# Binder replacements against a lumazine synthase

The target was 6,7-dimethyl-8-ribityllumazine synthase from Chloroflexus aurantiacus.

Target sequence: MTIYEGTYIGSGLRIAIVVSRWNDLITNRLLEGARDGLLRHGVAADHIDIAWVPGSFELPLVCHRLAESSRYDAIIALGAVIRGATTHHEHVAAAASSGIAQVSLQTGVPCIFGVITTDNIEQAIERAGTKAGNKGFEAATAAIEMATLLQRLNG

Starting minibinder: HSSSDAEEERNARYLQQASEFVQALAKGGGGSLTDESKREIVHWLIDQLRKFVKKNPDLNPRMQEIVKVLFRKLRKLLQ

This is the structural model for those sequences.
């Protein structure tokens, strides 16, 4: 019986973060959480690249371009979608979720979905909390685990 | 950083978001957050506003007043 597991040892990994500017006070907290998670697990600061996009709907395109470049071991997608007066937020969240999943499958580079979807800003503040309570930090540890898992699967 | 019409619109949206964020924290928003976590978020937001002001030295008088009010409210939340 062979068991394949990733690790939380980020040394040597190259990670790209794609972050939505919509709700940018929240997404800046997610970005800081993601950077903190990567740095604490040994990813070098100069191995982390950051790209900003206008909104969560635009995340899949840029993630796909970065994944196709073969320069990264994992991609982290960060965004915040907060319920508005219409159902528009549901369409944006669904499009981002589906598109990010397709990037991973089509490129073989893990693209971690770090987009929070909440009913209000209070819930978003909770999800962009400190350390382990921060979705960006969680996304960083998942990115390292997936990158190292795939390295073991590939040989 | 120049003060164009598009830049002023972006700055106004930023300050509106900051105002909503501060209002949520003041009303006890994030009710599952500990007092320590709230204080950390307040300190972080103060730093973000300082960075915003540094990047935008040409804020119009209305925006400057909004920033002063937000700093005052955030400092009060730390007391």
């Amino acid at each position: 019986m062979t068991i394949y597991e990733g690790t939380y040892i980020g040394s040597g990994l190259r990670i790209a973060i794609v972050v939505s500017r919509w709700n940018d006070l929240i997404t800046n907290r997610l970005l800081e959480g993601a950077r903190d998670g990567l740095l604490r697990h040994g990813v070098a600061a100069d191995h982390i690249d950051i790209a900003w996009v206008p909104g969560s709907f635009e995340l899949p395109l840029v993630c796909h371009r970065l994944a196709e470049s073969s320069r990264y071991d994992a991609i982290i997608a960060l965004g915040a979608v907060i319920r508005g007066a219409t159902t528009h937020h549901e369409h944006v969240a669904a499009a981002a979720s589906s598109g990010i999943a397709q990037v991973s499958l089509q490129t073989g580079v893990p693209c971690i979905f770090g987009v929070i979807t909440t009913d209000n800003i209070e819930q978003a503040i909770e999800r962009a909390g400190t350390k382990a309570g921060n979705k960006g930090f969680e996304a960083a540890t998942a990115a390292i685990e997936m990158a190292t898992l795939l390295q073991r699967l590939n040989g | 950083h120049s003060s164009s019409d598009a830049e002023e619109e972006r700055n106004a949206r930023y300050l509106q978001q900051a105002s909503e964020f501060v209002q949520a924290l003041a009303k006890g928003g994030g009710g599952s957050l500990t007092d320590e976590s709230k204080r950390e978020i307040v300190h972080w937001l103060i730093d973000q506003l300082r960075k915003f002001v540094k990047k935008n030295p040409d804020l119009n008088p209305r925006m400057q007043e909004i920033v002063k009010v937000l700093f005052r409210k955030l400092r009060k939340l730390l007391q």

All structures and binding outcomes described here were computed, not measured.

## Round 1

The variant with phenylalanine 21 to tryptophan and tryptophan 44 to lysine showed poorer predicted binding. In the binder's first helix, Phe21 had rested against target Leu25, Ile26 and Ile125. In its second, Trp44 had covered target Leu25, Asn28 and Arg29 and hydrogen-bonded to Glu32. The variant could not be placed reliably on the target, so neither crowding at 21 nor a new charge at 44 could be singled out. Both were discarded.

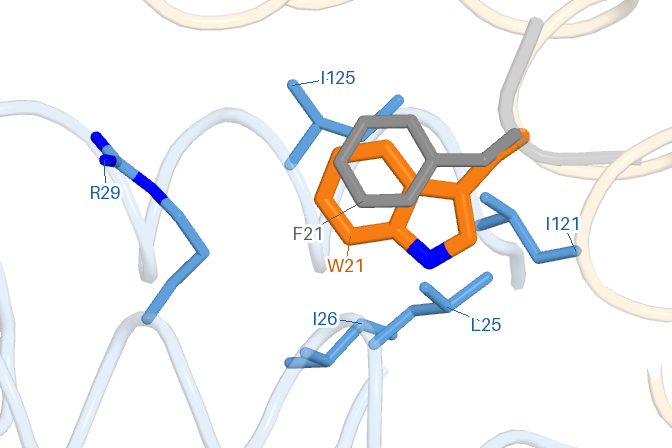
Phenylalanine 21 to tryptophan near target Leu25, Ile26 and Ile125, with the old side chain gray, the new one orange and target residues blue. Throughout, dashed lines are the polar contacts of just the one model drawn; a bond that most other predictions lack is treated as absent in the text.

## Round 2

Applied together, glutamate 9 to arginine, arginine 10 to tyrosine, arginine 13 to histidine and isoleucine 41 to tryptophan were predicted to benefit binding. Binder positions 9, 10 and 13 had made no lasting contact, and Arg9 still made none. Tyr10 now lay against the target loop at Arg21 and Trp22, while His13 met Trp22 and hydrogen-bonded to Asn23. Where Ile41 had only grazed the target, Trp41 spread over its Arg29, Ile125, Ala128 and Gly129. The rings probably helped by covering more surface, and all four replacements entered the parent sequence.

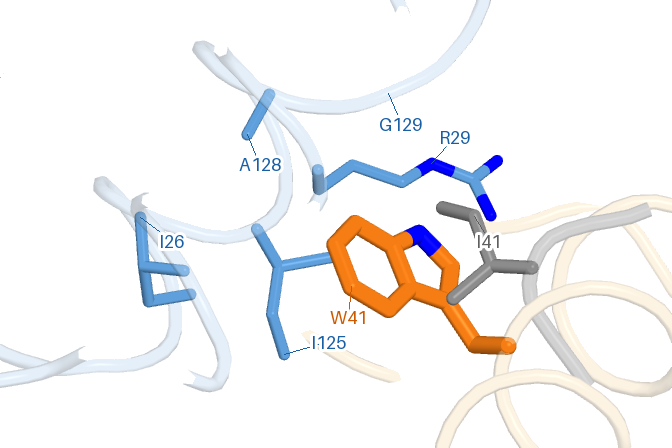
Isoleucine 41 to tryptophan beside target Arg29, Ile125, Ala128 and Gly129.

## Round 3

With alanine 24 to valine and serine 37 to aspartate, modelled binding improved over the parent sequence. Binder Val24 kept alanine's contact with target Glu122 and also reached Ile125, plausibly extending the nonpolar interface. Asp37, like the serine before it, brushed target Thr130, and it now approached the positively charged Lys131. Both were kept, their separate contributions unknown.

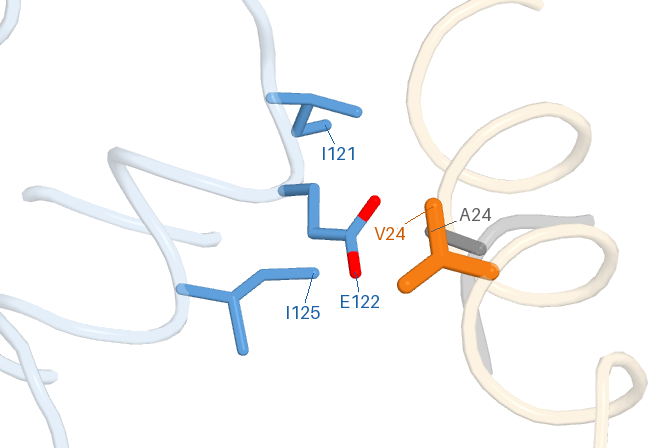
Alanine 24 to valine beside target Ile121, Glu122 and Ile125.

## Round 4

With phenylalanine 21 to isoleucine introduced, the predicted affinity rose. Binder Ile21 retained target Leu25, Ile121 and Ile125 but gave up Ile26. Nearby, binder Gln17 traded its hydrogen bond to target Asn23 for bonds to the backbone of Leu25 and Ile26. The smaller, still hydrophobic side chain may have let the helix settle more comfortably. It was carried forward.

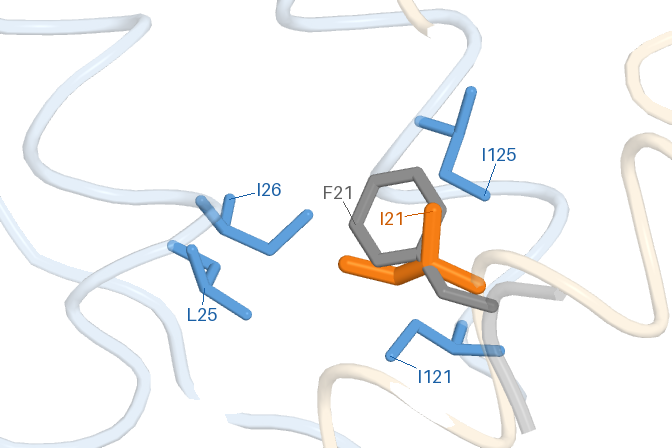
Phenylalanine 21 to isoleucine among target Leu25, Ile26, Ile121 and Ile125.

## Round 5

For alanine 18 to arginine, the prediction was sharply reduced binding. Binder Ala18 had sat at the edge of target Leu25, and with arginine there, no dependable binding arrangement emerged. A long, charged side chain probably could not fit where a methyl group had sufficed. The parent sequence kept alanine.

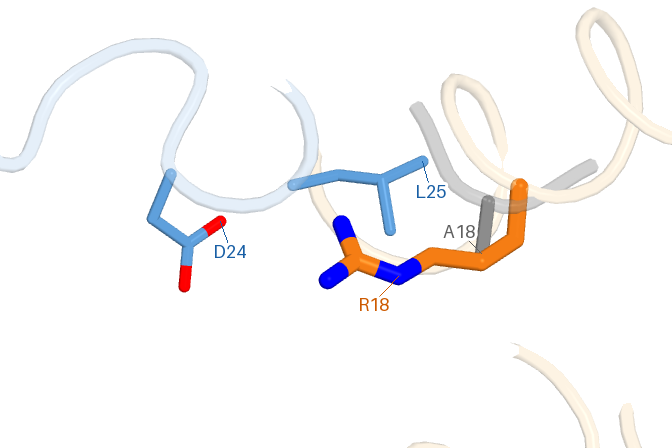
Alanine 18 to arginine near target Asp24 and Leu25.

## Round 6

Tyrosine 14 to valine, glycine 29 to glutamate, phenylalanine 71 to leucine and lysine 73 to glutamine amounted to a predicted downgrade. Binder Tyr14 had touched target Asp24 and Leu25, whereas Val14 reached only Leu25, and Gln17 lost its backbone hydrogen bonds. Binder Glu29 lacked glycine's faint contact with target Glu122, and positions 71 and 73, in the third helix, stayed off the interface. Losing Asp24 may have mattered, though effects on the binder's fold were also possible. None was kept.

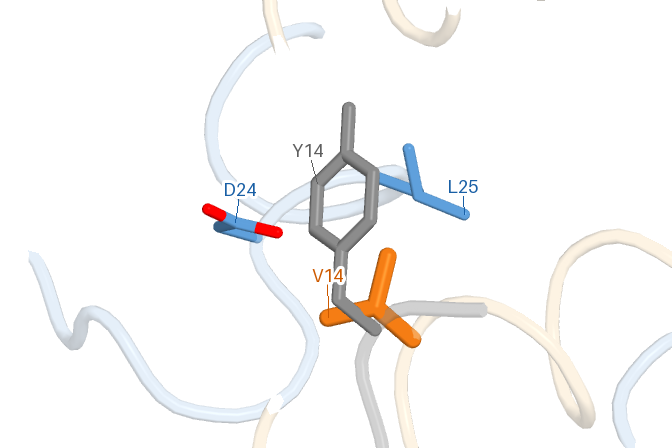
Tyrosine 14 to valine beside target Asp24 and Leu25.

## Round 7

The variant with alanine 18 to tyrosine, glycine 30 to alanine, tryptophan 41 to valine and tryptophan 44 to glutamine showed much poorer predicted binding. Binder Val41 let go of target Ile125 and Ala128, and Gln44 let go of Leu25, Asn28 and Glu32, leaving both with only Arg29. Binder Tyr18 pressed against target Leu25, and Ala30 engaged Glu122 and Glu126. Lost aromatic coverage or bulk at 18 could each have been responsible. The set was dropped.

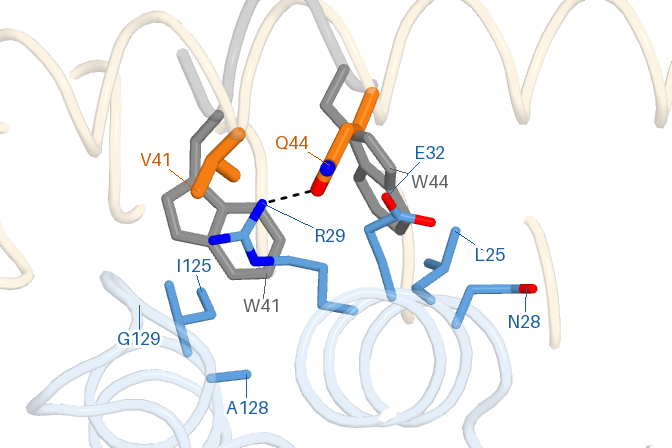
Tryptophan 44 to glutamine and tryptophan 41 to valine near target Leu25, Arg29, Glu32 and Ile125.

## Round 8

Applied alone, glycine 29 to glutamate was predicted to be roughly neutral. This binder loop position lost its marginal contact with target Glu122 and gained nothing, suggesting that the decline in round 6 had come from the other replacements. The parent sequence was unchanged.

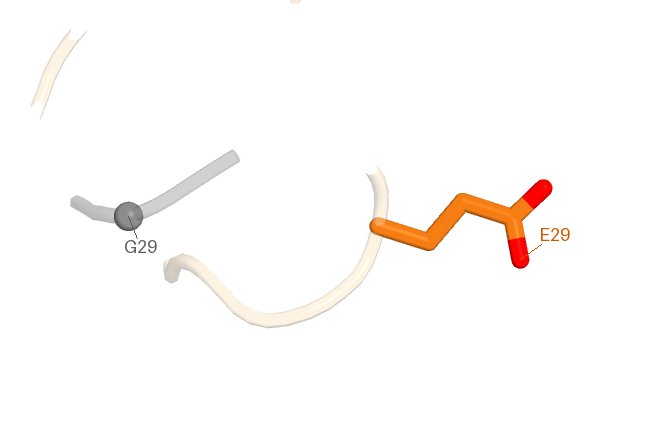
Glycine 29 to glutamate, with the old binder laid onto the new pose and no target residue close enough to draw.

## Round 9

With threonine 34 to serine, computed binding improved over the parent sequence. Neither side chain held a contact with the target, although binder Ser32, in the same loop, newly leaned on target Glu126. Removing a methyl group may have eased the loop's shape, but the contacts explained little. Serine was retained.

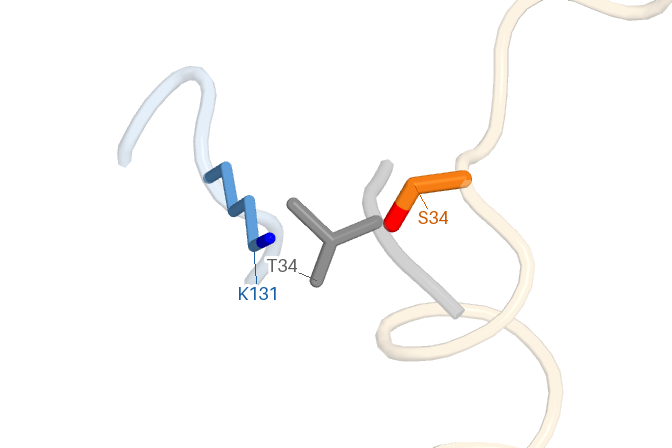
Threonine 34 to serine near target Lys131.

## Round 10

With histidine 13 to leucine, isoleucine 21 to valine, serine 32 to asparagine and glutamate 40 to lysine introduced, the predicted affinity fell steeply. Binder Leu13 lost histidine's hold on target Trp22 and Asn23, and the shorter Val21 no longer reached Leu25. Binder Asn32 kept target Glu126 but lost the hydrogen bond to Glu122. The charge reversal at 40 exchanged a salt bridge to target Arg29 for contact with Thr130. Any of these losses could have contributed, and all four replacements were set aside.

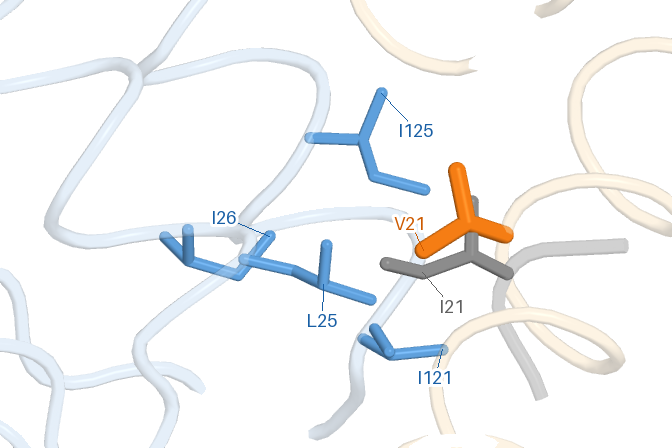
Isoleucine 21 to valine among target Leu25, Ile26, Ile121 and Ile125.

## Round 11

For aspartate 37 to isoleucine, the prediction was reduced binding. By now, binder Asp37 lay against target Thr130 and hydrogen-bonded to the backbone of Lys131. Isoleucine, whose side chain cannot form such a bond, touched target Ala132 instead, and binder Trp41 lost its bond to the backbone of Gly129. This target loop appeared to prefer a polar partner, and aspartate stayed.

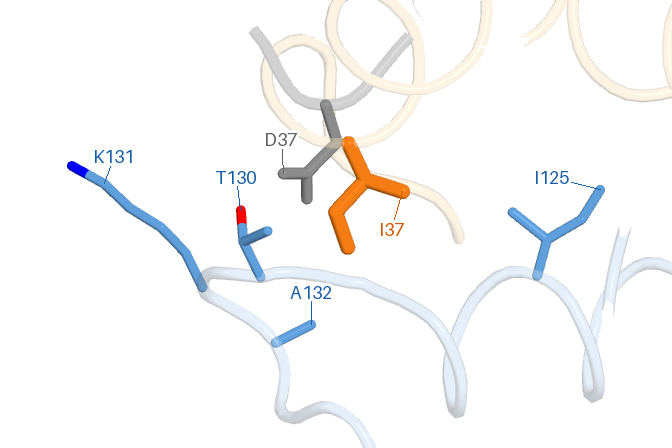
Aspartate 37 to isoleucine near target Thr130, Lys131 and Ala132.

## Round 12

Tyrosine 14 to threonine, glutamine 17 to leucine and glycine 31 to serine were together a predicted upgrade. Binder Thr14 kept contact with target Asp24 and Leu25 and hydrogen-bonded to Asp24, which the similarly shaped valine's side chain could not do. Binder Leu17 stayed against target Asn23 and Leu25 while giving up glutamine's backbone bonds. Ser31 turned glycine's faint contact with target Glu122 into a hydrogen bond. Hydroxyls facing carboxylates offered a plausible explanation, though no replacement was tested alone. All three joined the parent sequence.

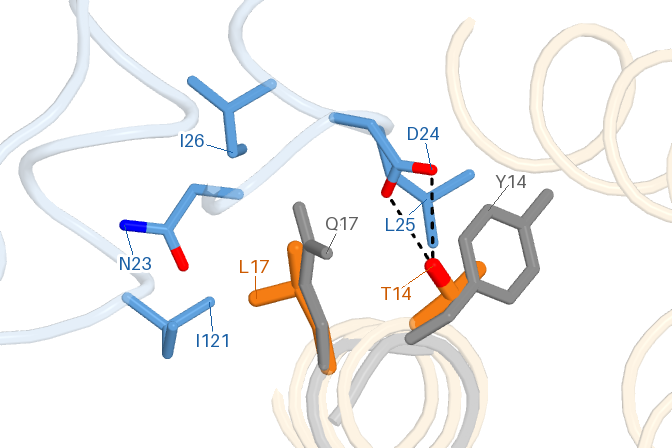
Glutamine 17 to leucine and tyrosine 14 to threonine beside target Asn23, Asp24 and Leu25.

## Round 13

The leucine 17 to phenylalanine variant showed far poorer predicted binding. The ring kept target Asn23 and Leu25 and additionally reached Ile26, Ile82 and Ile121, but binder Thr14 lost target Asp24 and binder Asp37 came off Thr130. The extra bulk probably shifted the binder, so touching more residues did not mean fitting better. Leucine remained.

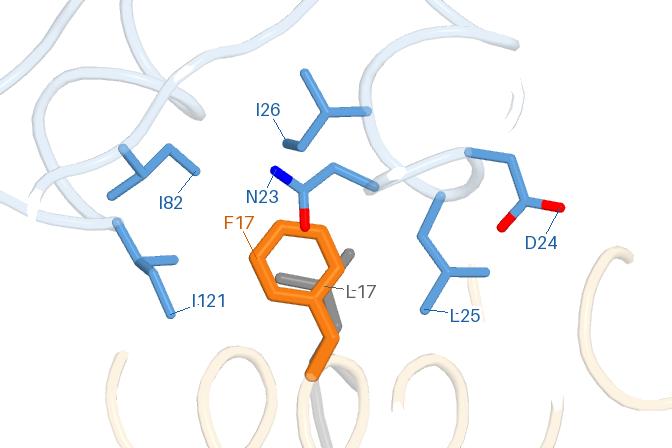
Leucine 17 to phenylalanine among target Asn23, Leu25, Ile26, Ile82 and Ile121.

## Round 14

Applied to this binder, tryptophan 44 to serine was predicted to be about neutral. Trp44 had spanned target Asn28, Arg29 and Glu32 and hydrogen-bonded to the backbone of Leu25, while serine touched only Arg29. Binder Ser31 and Ser32 also lost their bonds to target Glu122. Perhaps in compensation, binder Gln48 took over the Leu25 bond and Trp41 bonded to the backbone of target Ile125. The parent sequence kept Trp44, though it looked dispensable here.

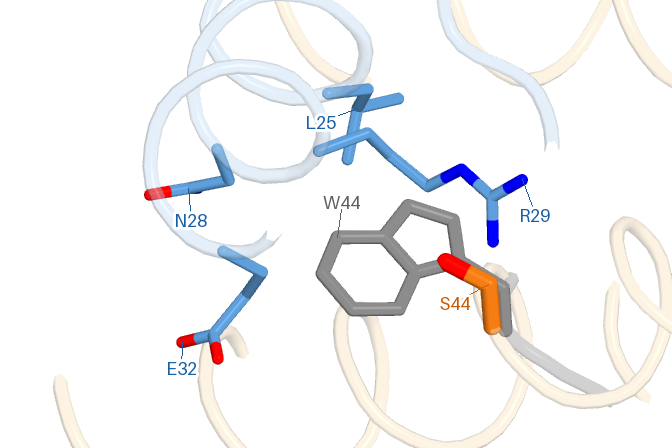
Tryptophan 44 to serine beside target Leu25, Asn28, Arg29 and Glu32.

## Round 15

With leucine 59 to methionine, modelled binding held about steady. Neither hydrophobic side chain in this binder loop engaged the target, consistent with the lack of effect. The replacement was not adopted.

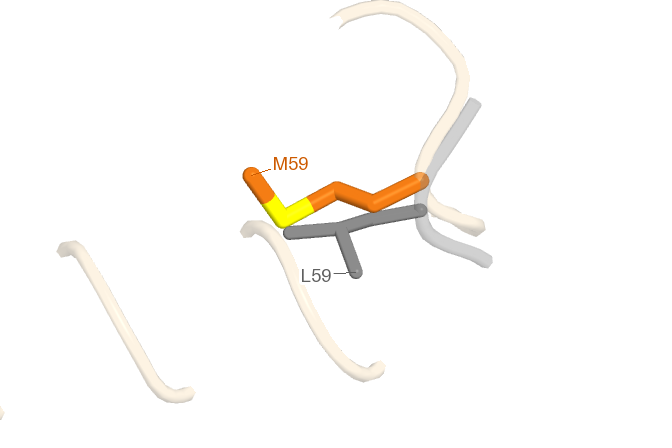
Leucine 59 to methionine, with no target residue close enough to draw.

## Round 16

With tryptophan 44 to serine, lysine 54 to arginine and leucine 59 to methionine introduced, the predicted affinity stayed about the same. Binder Ser44 again touched only target Arg29, and positions 54 and 59 remained off the interface. Binder Trp41 gained contact with target Leu25, possibly offsetting Asp37's loss of Thr130 and Lys131. The parent sequence stood.

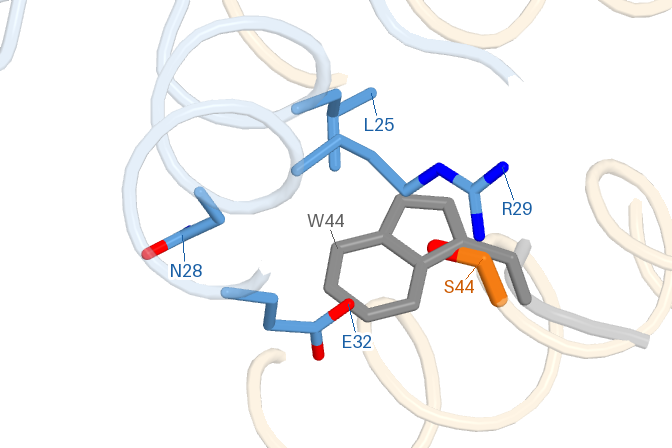
Tryptophan 44 to serine near target Leu25, Asn28, Arg29 and Glu32.

## The final design

The best design came from round 12 and carried the replacements from rounds 2, 3, 4 and 9 as well. Its interface was modelled with confidence, and it was predicted to bind far better than the starting minibinder.

Final sequence: HSSSDAEERYNAHTLQLASEIVQVLAKGGGSSLSDEDKREWVHWLIDQLRKFVKKNPDLNPRMQEIVKVLFRKLRKLLQ

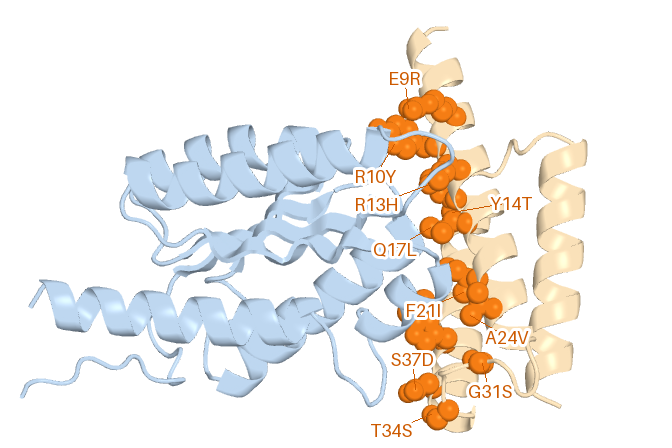
The whole final complex, with the target pale blue, the binder pale orange and side chains that differ from the start as orange spheres.

## What the target wanted from a binder

The predictions favored a closely fitted hydrophobic center over target Leu25, Ile26, Ile121 and Ile125. The binder supplied medium-sized aliphatic side chains at Leu17, Ile21 and Val24, a small Ala18, and a broad ring at Trp41. Trp44 made many contacts, yet serine served about as well.

Around that center, the favored designs offered polar partners. Binder Tyr10 and His13 covered the target loop from Arg21 to Asn23, Thr14 bonded to target Asp24, Ser31 and Ser32 faced the acidic Glu122 and Glu126, and Asp37 held the backbone of Lys131. Binder Lys27 and Glu36 formed salt bridges to target Glu122 and Lys131, respectively. Many of these residues arrived in groups or were never varied, so their individual worth remained uncertain.

The clearest things to avoid, according to the predictions, were phenylalanine at binder position 17, a large side chain at 18 and a nonpolar one at 37. At 21, isoleucine was preferred to phenylalanine, while tryptophan and valine appeared only in combinations predicted to bind less well.